# Nanobody substitutions against a Chryseobacterium viscerum ester cyclase

Target sequence: MMRRGFPHIEWSNEEMITENDKVAVRFTMKGTHKGTFFGVPATGKPIAVSAMNFYRFYENKIIEEVGQPDLLGLLTQIGAVPAI

Starting nanobody, numbered sequentially along the chain: QVKLQESGGGLVQPGGSLRLSCASSVPITSFFFLGWYRQAPGKQRELVAGIILRVNTMYADSVKGRFTISRDDAKNTVFLQMNSLTTEDTAVYYCNAEILEDYEQLAYWGQGTQVTVSS

Folding the sequences together gives this model.
Amino acid sequence: MMRRGFPHIEWSNEEMITENDKVAVRFTMKGTHKGTFFGVPATGKPIAVSAMNFYRFYENKIIEEVGQPDLLGLLTQIGAVPAI
Amino acid sequence: QVKLQESGGGLVQPGGSLRLSCASSVPITSFFFLGWYRQAPGKQRELVAGIILRVNTMYADSVKGRFTISRDDAKNTVFLQMNSLTTEDTAVYYCNAEILEDYEQLAYWGQGTQVTVSS
């Protein structure tokens, strides 16, 4: 978890879709850039970006998890890459 | 399993130049960040230069205009061209590569190469 750059990151579920043993979640990740992240020293800037996870369950345990955060959006918000 | 190996360090006179290389055991297109750090004795490791998402370059203020980071994706190698060297540039230089994998930041480091600038 990206805690070195964002030690108090918070997650807010936006949408959840379930079908059989599968769950897909879209959520918002919020935090403040307080540590080095991909070579960028702390900027103090807030971030709020989307992310999506896919889960598969077996006997009430997660057996598969894949996540995709909006890393480009995050790096843009802290000024590490130019906005397009 | 990721291995980074620096080369090109050594002894150089003030005003001289060196070119550091960092060879990767895996394609460098796999990484979201490629960079060079340095650490002088008794000091904290500091970022010298970096490439984020293959497009944006960053430099420490102390090296802007003198150092250039570059990459050769076909050779899986990152370079640091260091010009107009001063004794303040004396340090161990480390290659760094980073990726974000399932919300975890994974960082890989080379062993370091010594750069010494002296008369």

All structures and binding outcomes here are predictions from modeled interfaces, not measurements.

## The CDR3 tip and the neighboring loops

The first mutant combined p.Phe33Tyr, p.Leu100Glu and p.Tyr103Phe. Phe33 in CDR1 had rested on target Phe38 and Gly39, and Leu100 in CDR3 on target Met2, Phe38 and Leu71. Tyr103 had packed against target Trp11, Phe27, Met29, Ala51, Asn53, Gly67 and Pro69, hydrogen bonding to Asn53 and, backbone to backbone, to Met1 and Met2. The mutant ranked lower than the starting design and had no reliable pose. A charge among nonpolar neighbors or the lost tyrosine hydroxyl could have been responsible.

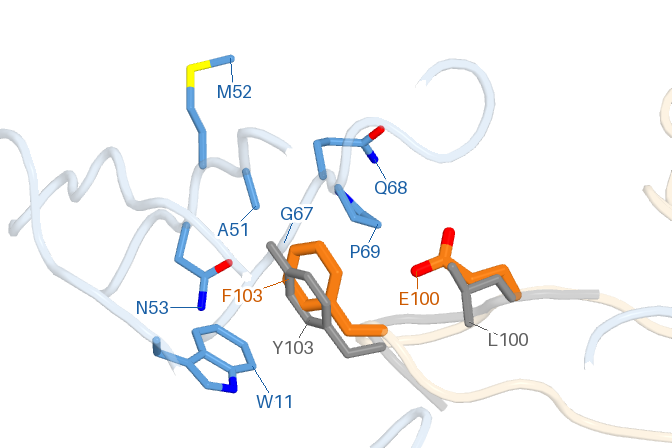
p.Tyr103Phe and p.Leu100Glu, overlaid on the earlier pose near target Trp11, Asn53 and Pro69, with old side chains gray, new ones orange and target residues blue. Throughout, dashed lines are the polar contacts of just the one model drawn; the discussion ignores those that don't recur across predictions.

Next came p.Phe33Ile, p.Leu53Ile and p.Asn56His. In CDR2, Leu53 had lain against target Leu72 and Leu75, while Asn56 touched target Val81 and hydrogen bonded to the Ala80 backbone. The calculation disfavored this set. Its placement was uncertain, though the branched isoleucines may have fitted their surfaces less well.

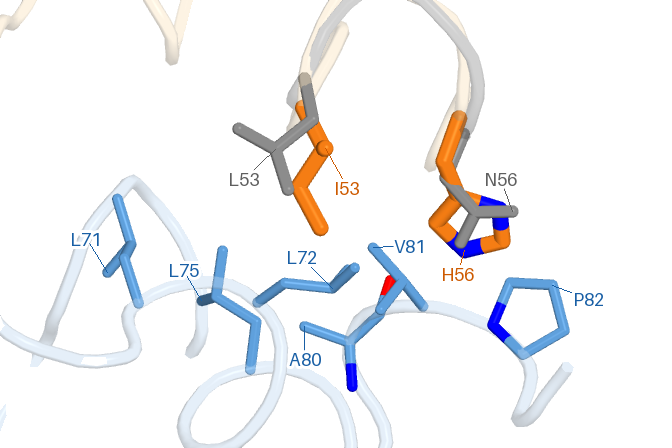
p.Leu53Ile and p.Asn56His, overlaid on the earlier pose beside target Leu72, Leu75 and Val81.

The substitutions p.Glu104His and p.Gln105Trp replaced a glutamate that grazed target Met1 and a glutamine lying on target Phe37 and Phe38. Predicted affinity was lower. With no dependable pose, the contacts offered no explanation.

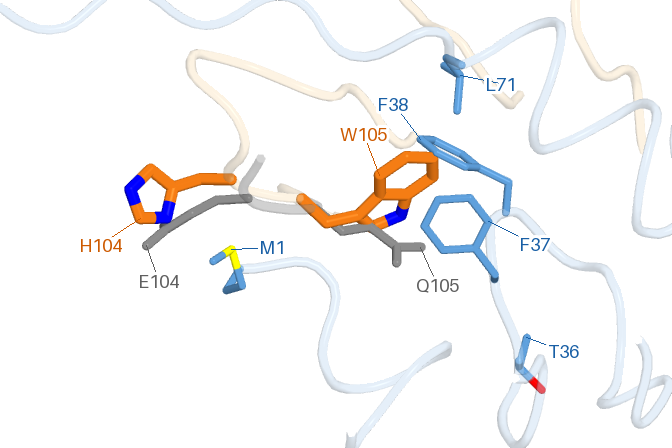
p.Gln105Trp and p.Glu104His, overlaid on the earlier pose near target Met1, Phe37 and Phe38.

With p.Phe33Ala and p.Tyr103Gly, the binder gave up the rings that met target Phe38 and the pocket around target Phe27. It came out behind in the prediction. The model could not place it securely, plausibly because so much packing surface was gone.

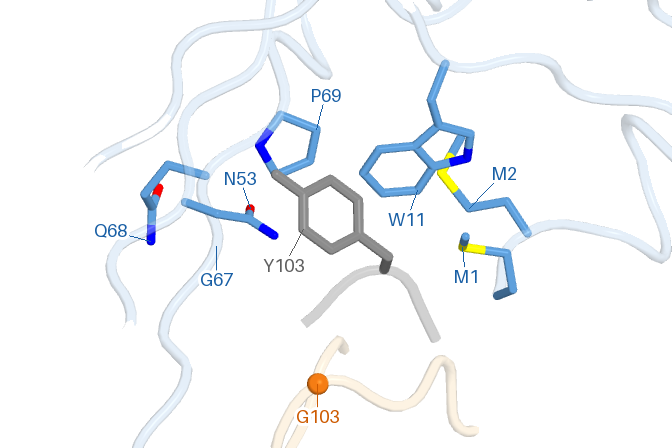
p.Tyr103Gly, overlaid on the earlier pose near target Trp11, Asn53 and Pro69.

Another mutant altered the same rings through p.Phe33Asp and p.Tyr103Asn, and added p.Leu53Phe opposite target Leu72 and Leu75. It ranked lower, again without a settled pose. Short polar side chains may have covered the largely nonpolar surfaces poorly.

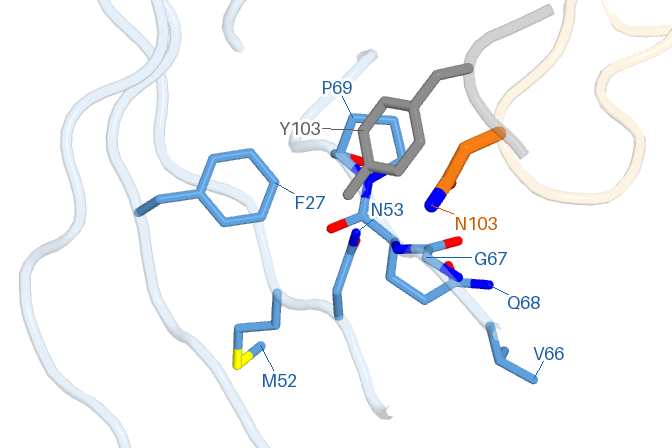
p.Tyr103Asn, overlaid on the earlier pose beside target Phe27, Asn53 and Gly67.

Within CDR3, p.Glu98Trp, p.Tyr103Thr and p.Glu104Phe changed the residues facing target Phe38, the pocket and Met1, respectively. This combination was disfavored by the calculation, so the starting design remained the current lead. No trustworthy pose emerged, and the loss of negative charge could not be separated from the changes in size.

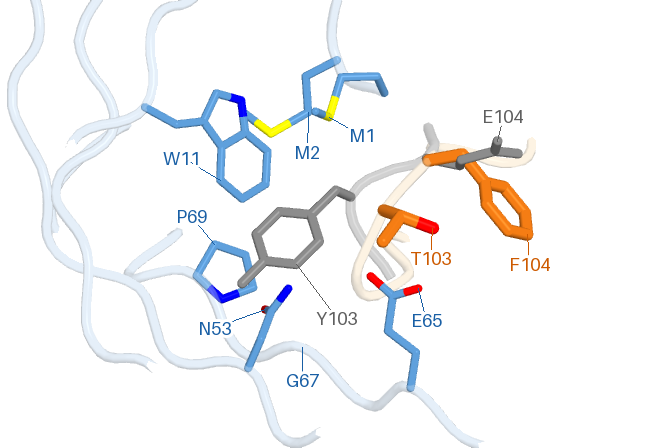
p.Tyr103Thr and p.Glu104Phe, overlaid on the earlier pose near target Met1, Trp11 and Asn53.

## Around target Phe37 and Phe38

The next mutant carried p.Phe32Asp, p.Gln105Trp and p.Ala107Glu. Phe32 had touched target Phe38 and Leu71, Gln105 had touched target Phe37 and Phe38, and Ala107 had no stable partner. It ranked higher and became the current lead. Asp32 kept the same neighbors, Trp105 extended its packing to target Arg4, and Glu107 formed a salt bridge with that arginine, although binder Leu100 lost target Phe38. Engaging Arg4 with both a ring and an opposite charge was a plausible source of the gain. Trp105 had also appeared in a lower-ranked mutant, so context evidently mattered.

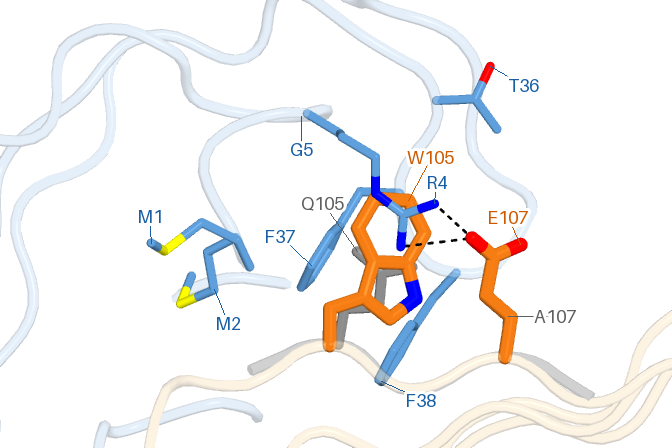
p.Gln105Trp and p.Ala107Glu beside target Arg4, Phe37 and Phe38.

On this background, p.Tyr103Ala shortened the pocket residue, which still hydrogen bonded to target Asn53, and p.Trp105Tyr changed the ring on target Arg4, Phe37 and Phe38. Predicted affinity fell below that of the current lead. The pose was unreliable; reduced packing at either site could have accounted for the drop.

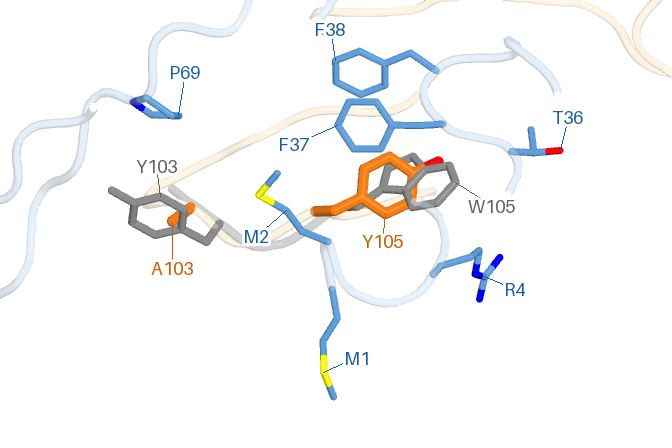
p.Tyr103Ala and p.Trp105Tyr near target Arg4, Phe37, Phe38 and Pro69.

Then p.Leu53Ile, p.Leu100His and p.Tyr103Phe were combined. In the current lead, Leu53 touched target Leu71, Leu72 and Leu75, Leu100 touched target Met2, Pro69 and Leu71, and Tyr103 occupied the pocket. The mutant came out far behind in the prediction, with no convincing placement. A polar histidine may have suited the greasy site poorly, and phenylalanine could not supply a side-chain hydrogen bond to target Asn53.

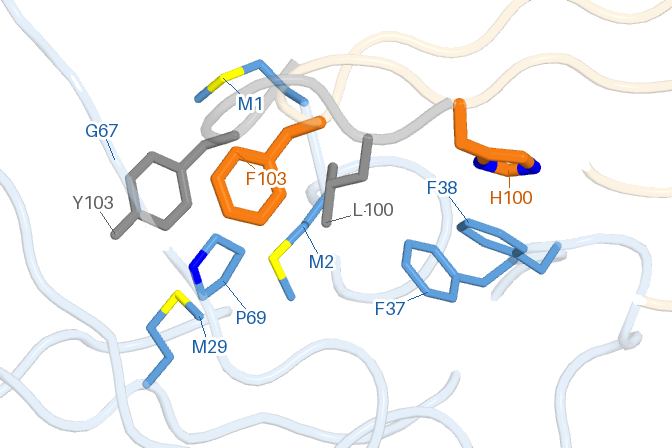
p.Tyr103Phe and p.Leu100His near target Met2, Met29, Phe38 and Pro69.

## CDR3 and the target's strands

The substitutions p.Arg54Lys, p.Asp102Ser and p.Tyr103Lys were made together. Arg54 had no lasting contact, Asp102 lay on target Val66 and Gly67 and hydrogen bonded to the latter's backbone, and Tyr103 bonded to target Asn53 within the pocket. The calculation favored this mutant, making it the current lead. Ser102 now hydrogen bonded to target Asn53 and Glu65, Lys103 packed on target Trp11 and Phe27, and Lys54 stayed free. Binder Trp105 gained target Met2, while binder Asn56 lost target Ala80 and Val81. Serine apparently took over the polar role and removed a negative charge near Glu65, while lysine's long chain and cationic tip may have suited the aromatic rings.

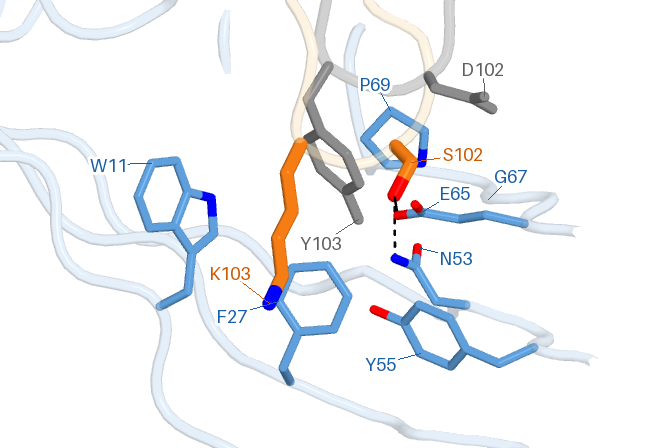
p.Tyr103Lys and p.Asp102Ser among target Trp11, Phe27, Asn53 and Glu65.

Aromatic side chains entered through p.Asp32Tyr and p.Ile99Phe, where Asp32 had touched target Phe38 and Leu71 and Ile99 had only brushed Phe38. Predicted affinity was much lower. Both new residues kept the same partners, and binder Met58 gained target Gly39, so the contacts did not explain the decline.

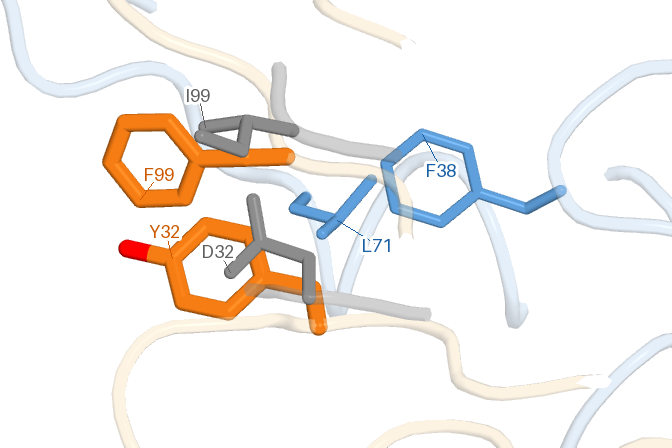
p.Asp32Tyr and p.Ile99Phe near target Phe38 and Leu71.

In the following mutant, p.Ile99Arg changed that marginal contact with target Phe38, and p.Ser102Asp replaced the serine bonded to target Asn53 and Glu65. It ranked lower. Arg99 remained peripheral and binder Met58 again reached target Gly39. Asp102 bonded to the target Gly67 backbone instead of the serine's partners and sat close to Glu65, suggesting a cost from charge repulsion.

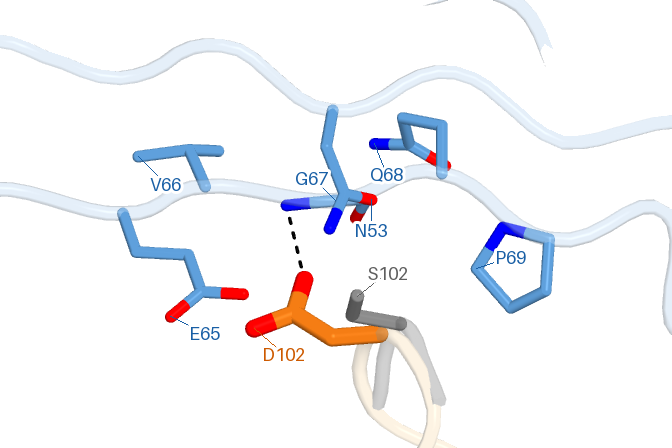
p.Ser102Asp beside target Asn53, Glu65 and Gly67.

The pair p.Lys103Gly and p.Trp105Phe removed the side chain on target Trp11 and Phe27 and shrank the ring on target Met1, Met2, Arg4, Phe37 and Phe38. The calculation strongly disfavored it. Gly103 merely skimmed target Met1 and Met2, Phe105 lost Met2, and binder Ser102 lost its bond to target Asn53. Binder Glu98 gained a salt bridge to target Arg4 and binder Asn56 regained target Val81, but these apparently could not offset the vacated pocket and smaller ring.

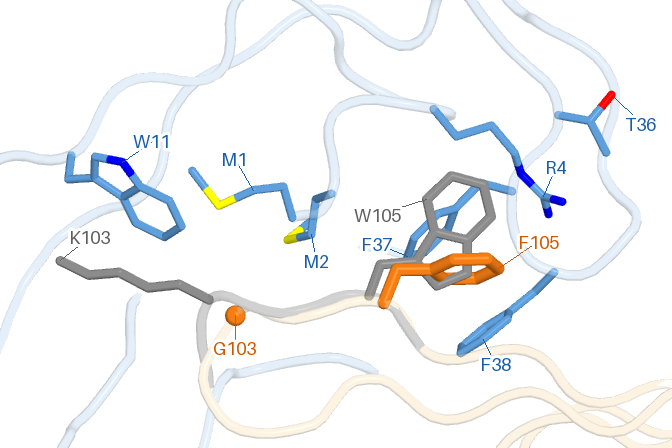
p.Trp105Phe and p.Lys103Gly near target Met2, Arg4, Trp11 and Phe38.

Next, p.Trp105Phe was paired with p.Ser102Asp, changing the same broad ring contact and the serine bonded to target Asn53 and Glu65. This mutant ranked far lower and could not be positioned reliably. Repulsion from Glu65 and reduced ring area were both possible causes, consistent with the two preceding mutants.

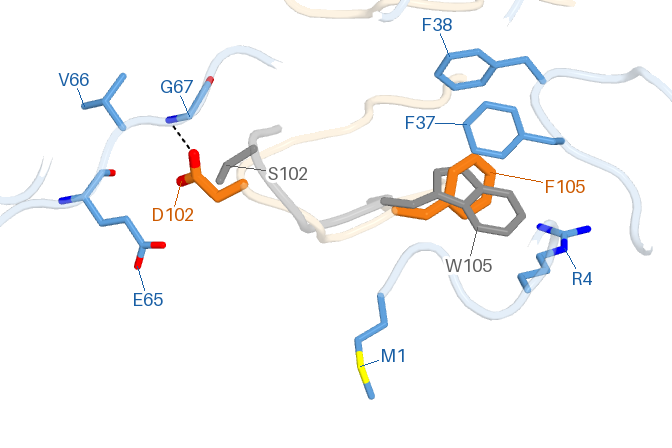
p.Trp105Phe and p.Ser102Asp near target Arg4, Phe38, Glu65 and Gly67.

The substitutions p.Leu34Met and p.Glu104His affected residues with no persistent target contact in the current lead. The mutant came out ahead in the prediction and was carried forward. Met34 stayed off the target, whereas His104 hydrogen bonded to target Glu65. Binder Asn56, Met58 and Ser102 picked up packing on target Val81, Gly39 and Gly67, respectively. Trading an acid for a hydrogen-bond donor near Glu65 probably helped, though an indirect effect of Met34 remained possible. His104 had ranked lower alongside Trp105 on the starting design, where position 102 was still acidic.

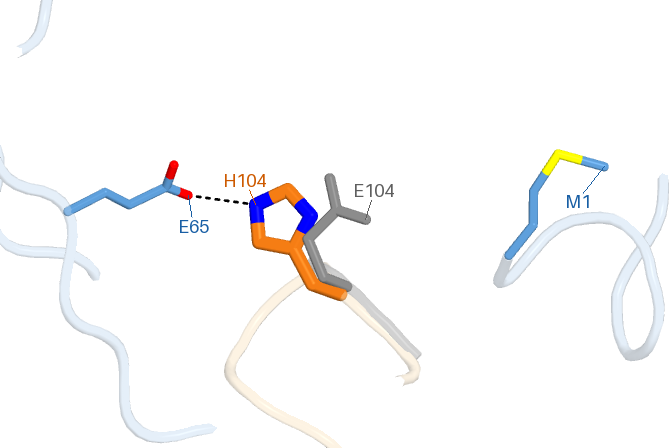
p.Glu104His with target Met1 and Glu65.

## The nonpolar surface around target Leu71

The next set was p.Phe33Tyr, p.Leu100Phe and p.Ser102Val. Phe33 had rested on target Phe38 and Gly39, Leu100 on target Met2, Pro69 and Leu71, and Ser102 on target Gly67 with a hydrogen bond to Asn53. Predicted affinity dropped sharply. Tyr33 kept its neighbors, Phe100 added target Phe37 and Phe38, and Val102 packed on target Phe27, Ala51, Gly67 and Pro69 without the hydrogen bond. Meanwhile, binder Glu98 lost its bond to the target Phe38 backbone, Lys103 lost target Phe27, and Trp105 lost target Phe38. The added bulk seemed to displace neighboring binder residues from their partners.

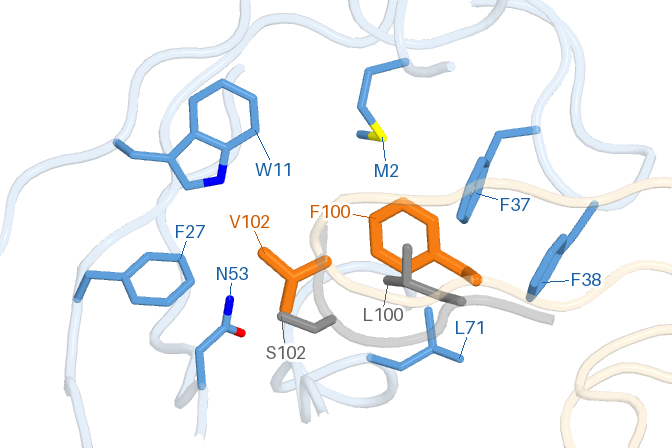
p.Ser102Val and p.Leu100Phe among target Phe27, Phe37, Phe38 and Asn53.

Another mutant joined p.Phe33Ile, at target Phe38 and Gly39, with p.Ile52Thr and p.Leu53Ser. Ile52 had lightly touched target Phe38, Val40, Leu75, Ala80 and Val81, while Leu53 packed on target Leu71, Leu72 and Leu75. It ranked much lower and adopted a different pose. Ile33 met target Met1, Phe37, Phe38 and Leu71, Thr52 lay on Phe38, and Ser53 had no regular partner. Losing the leucine-to-leucine packing may have released CDR2 from the helix.

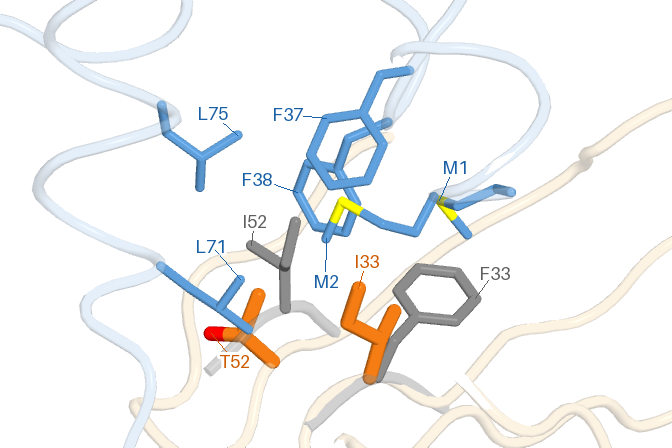
p.Phe33Ile and p.Ile52Thr near target Phe37, Phe38 and Leu71, with the old binder overlaid on the new pose.

The substitutions p.Phe33Trp and p.Leu100Tyr enlarged the side chains on target Phe38 and Gly39 and on target Met2, Pro69 and Leu71. The mutant finished well behind in the prediction. Its pose was uncertain, so crowding was only a tentative explanation.

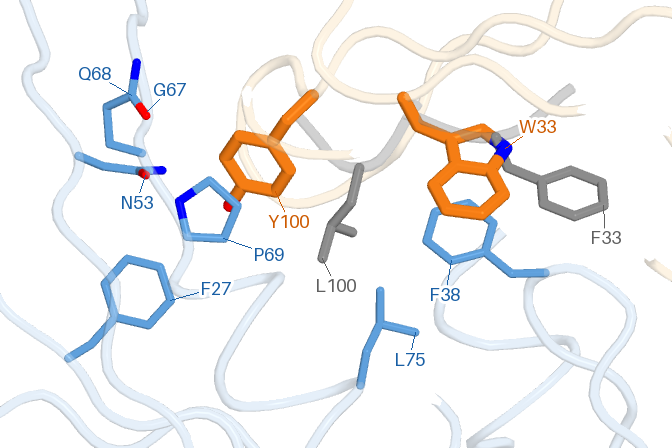
p.Leu100Tyr and p.Phe33Trp near target Phe38, Pro69 and Leu75.

The pair p.Asn56Asp and p.Ile99Pro altered the contact with target Val81 and the residue skirting target Phe38. It was heavily disfavored by the calculation and yielded no credible pose. Proline may have distorted CDR3, or the new charge may have been unwelcome beside the valine.

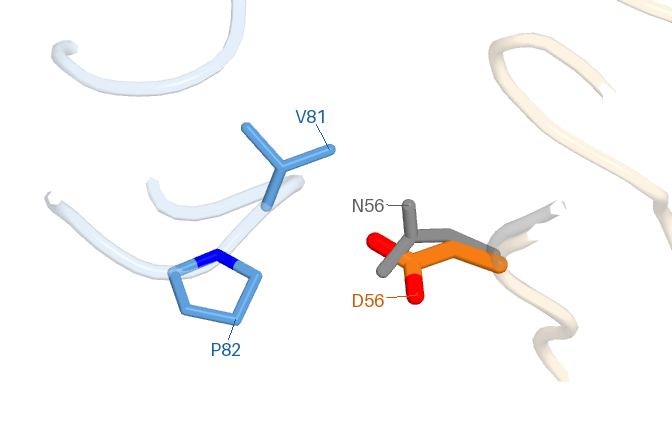
p.Asn56Asp, overlaid on the earlier pose beside target Val81 and Pro82.

## The interface as a whole

The best design carried p.Phe32Asp, p.Leu34Met, p.Arg54Lys, p.Asp102Ser, p.Tyr103Lys, p.Glu104His, p.Gln105Trp and p.Ala107Glu. It ranked far higher than the start, with moderate confidence in its modeled interface.

Final sequence: QVKLQESGGGLVQPGGSLRLSCASSVPITSFDFMGWYRQAPGKQRELVAGIILKVNTMYADSVKGRFTISRDDAKNTVFLQMNSLTTEDTAVYYCNAEILESKHWLEYWGQGTQVTVSS

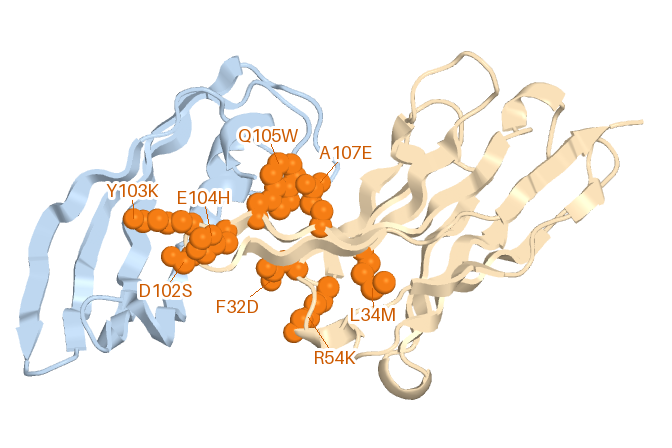
The whole final complex, with the target pale blue, the binder pale orange and side chains that differ from the start as orange spheres.

No substitution was tested alone, so these preferences were inferred from combinations. The predictions favored a CDR3 with a small, neutral hydrogen-bonding serine at 102 for target Asn53, a long lysine at 103 against target Trp11 and Phe27, and a histidine donor at 104 for target Glu65. They also favored a broad tryptophan at 105 across target Met1, Met2, Arg4, Phe37 and Phe38, with glutamate at 107 pairing with Arg4.

Supporting these were binder Phe33 on target Phe38 and Gly39, Leu53 on the target's helical leucines, Leu100 on target Met2, Pro69 and Leu71, and Glu98 bonded to the target Phe38 backbone. Every mutant replacing one of those binder residues ranked lower. The predictions argued against acids near target Glu65, very small residues at binder position 103, smaller rings at 105, and bulkier or polar replacements at 100.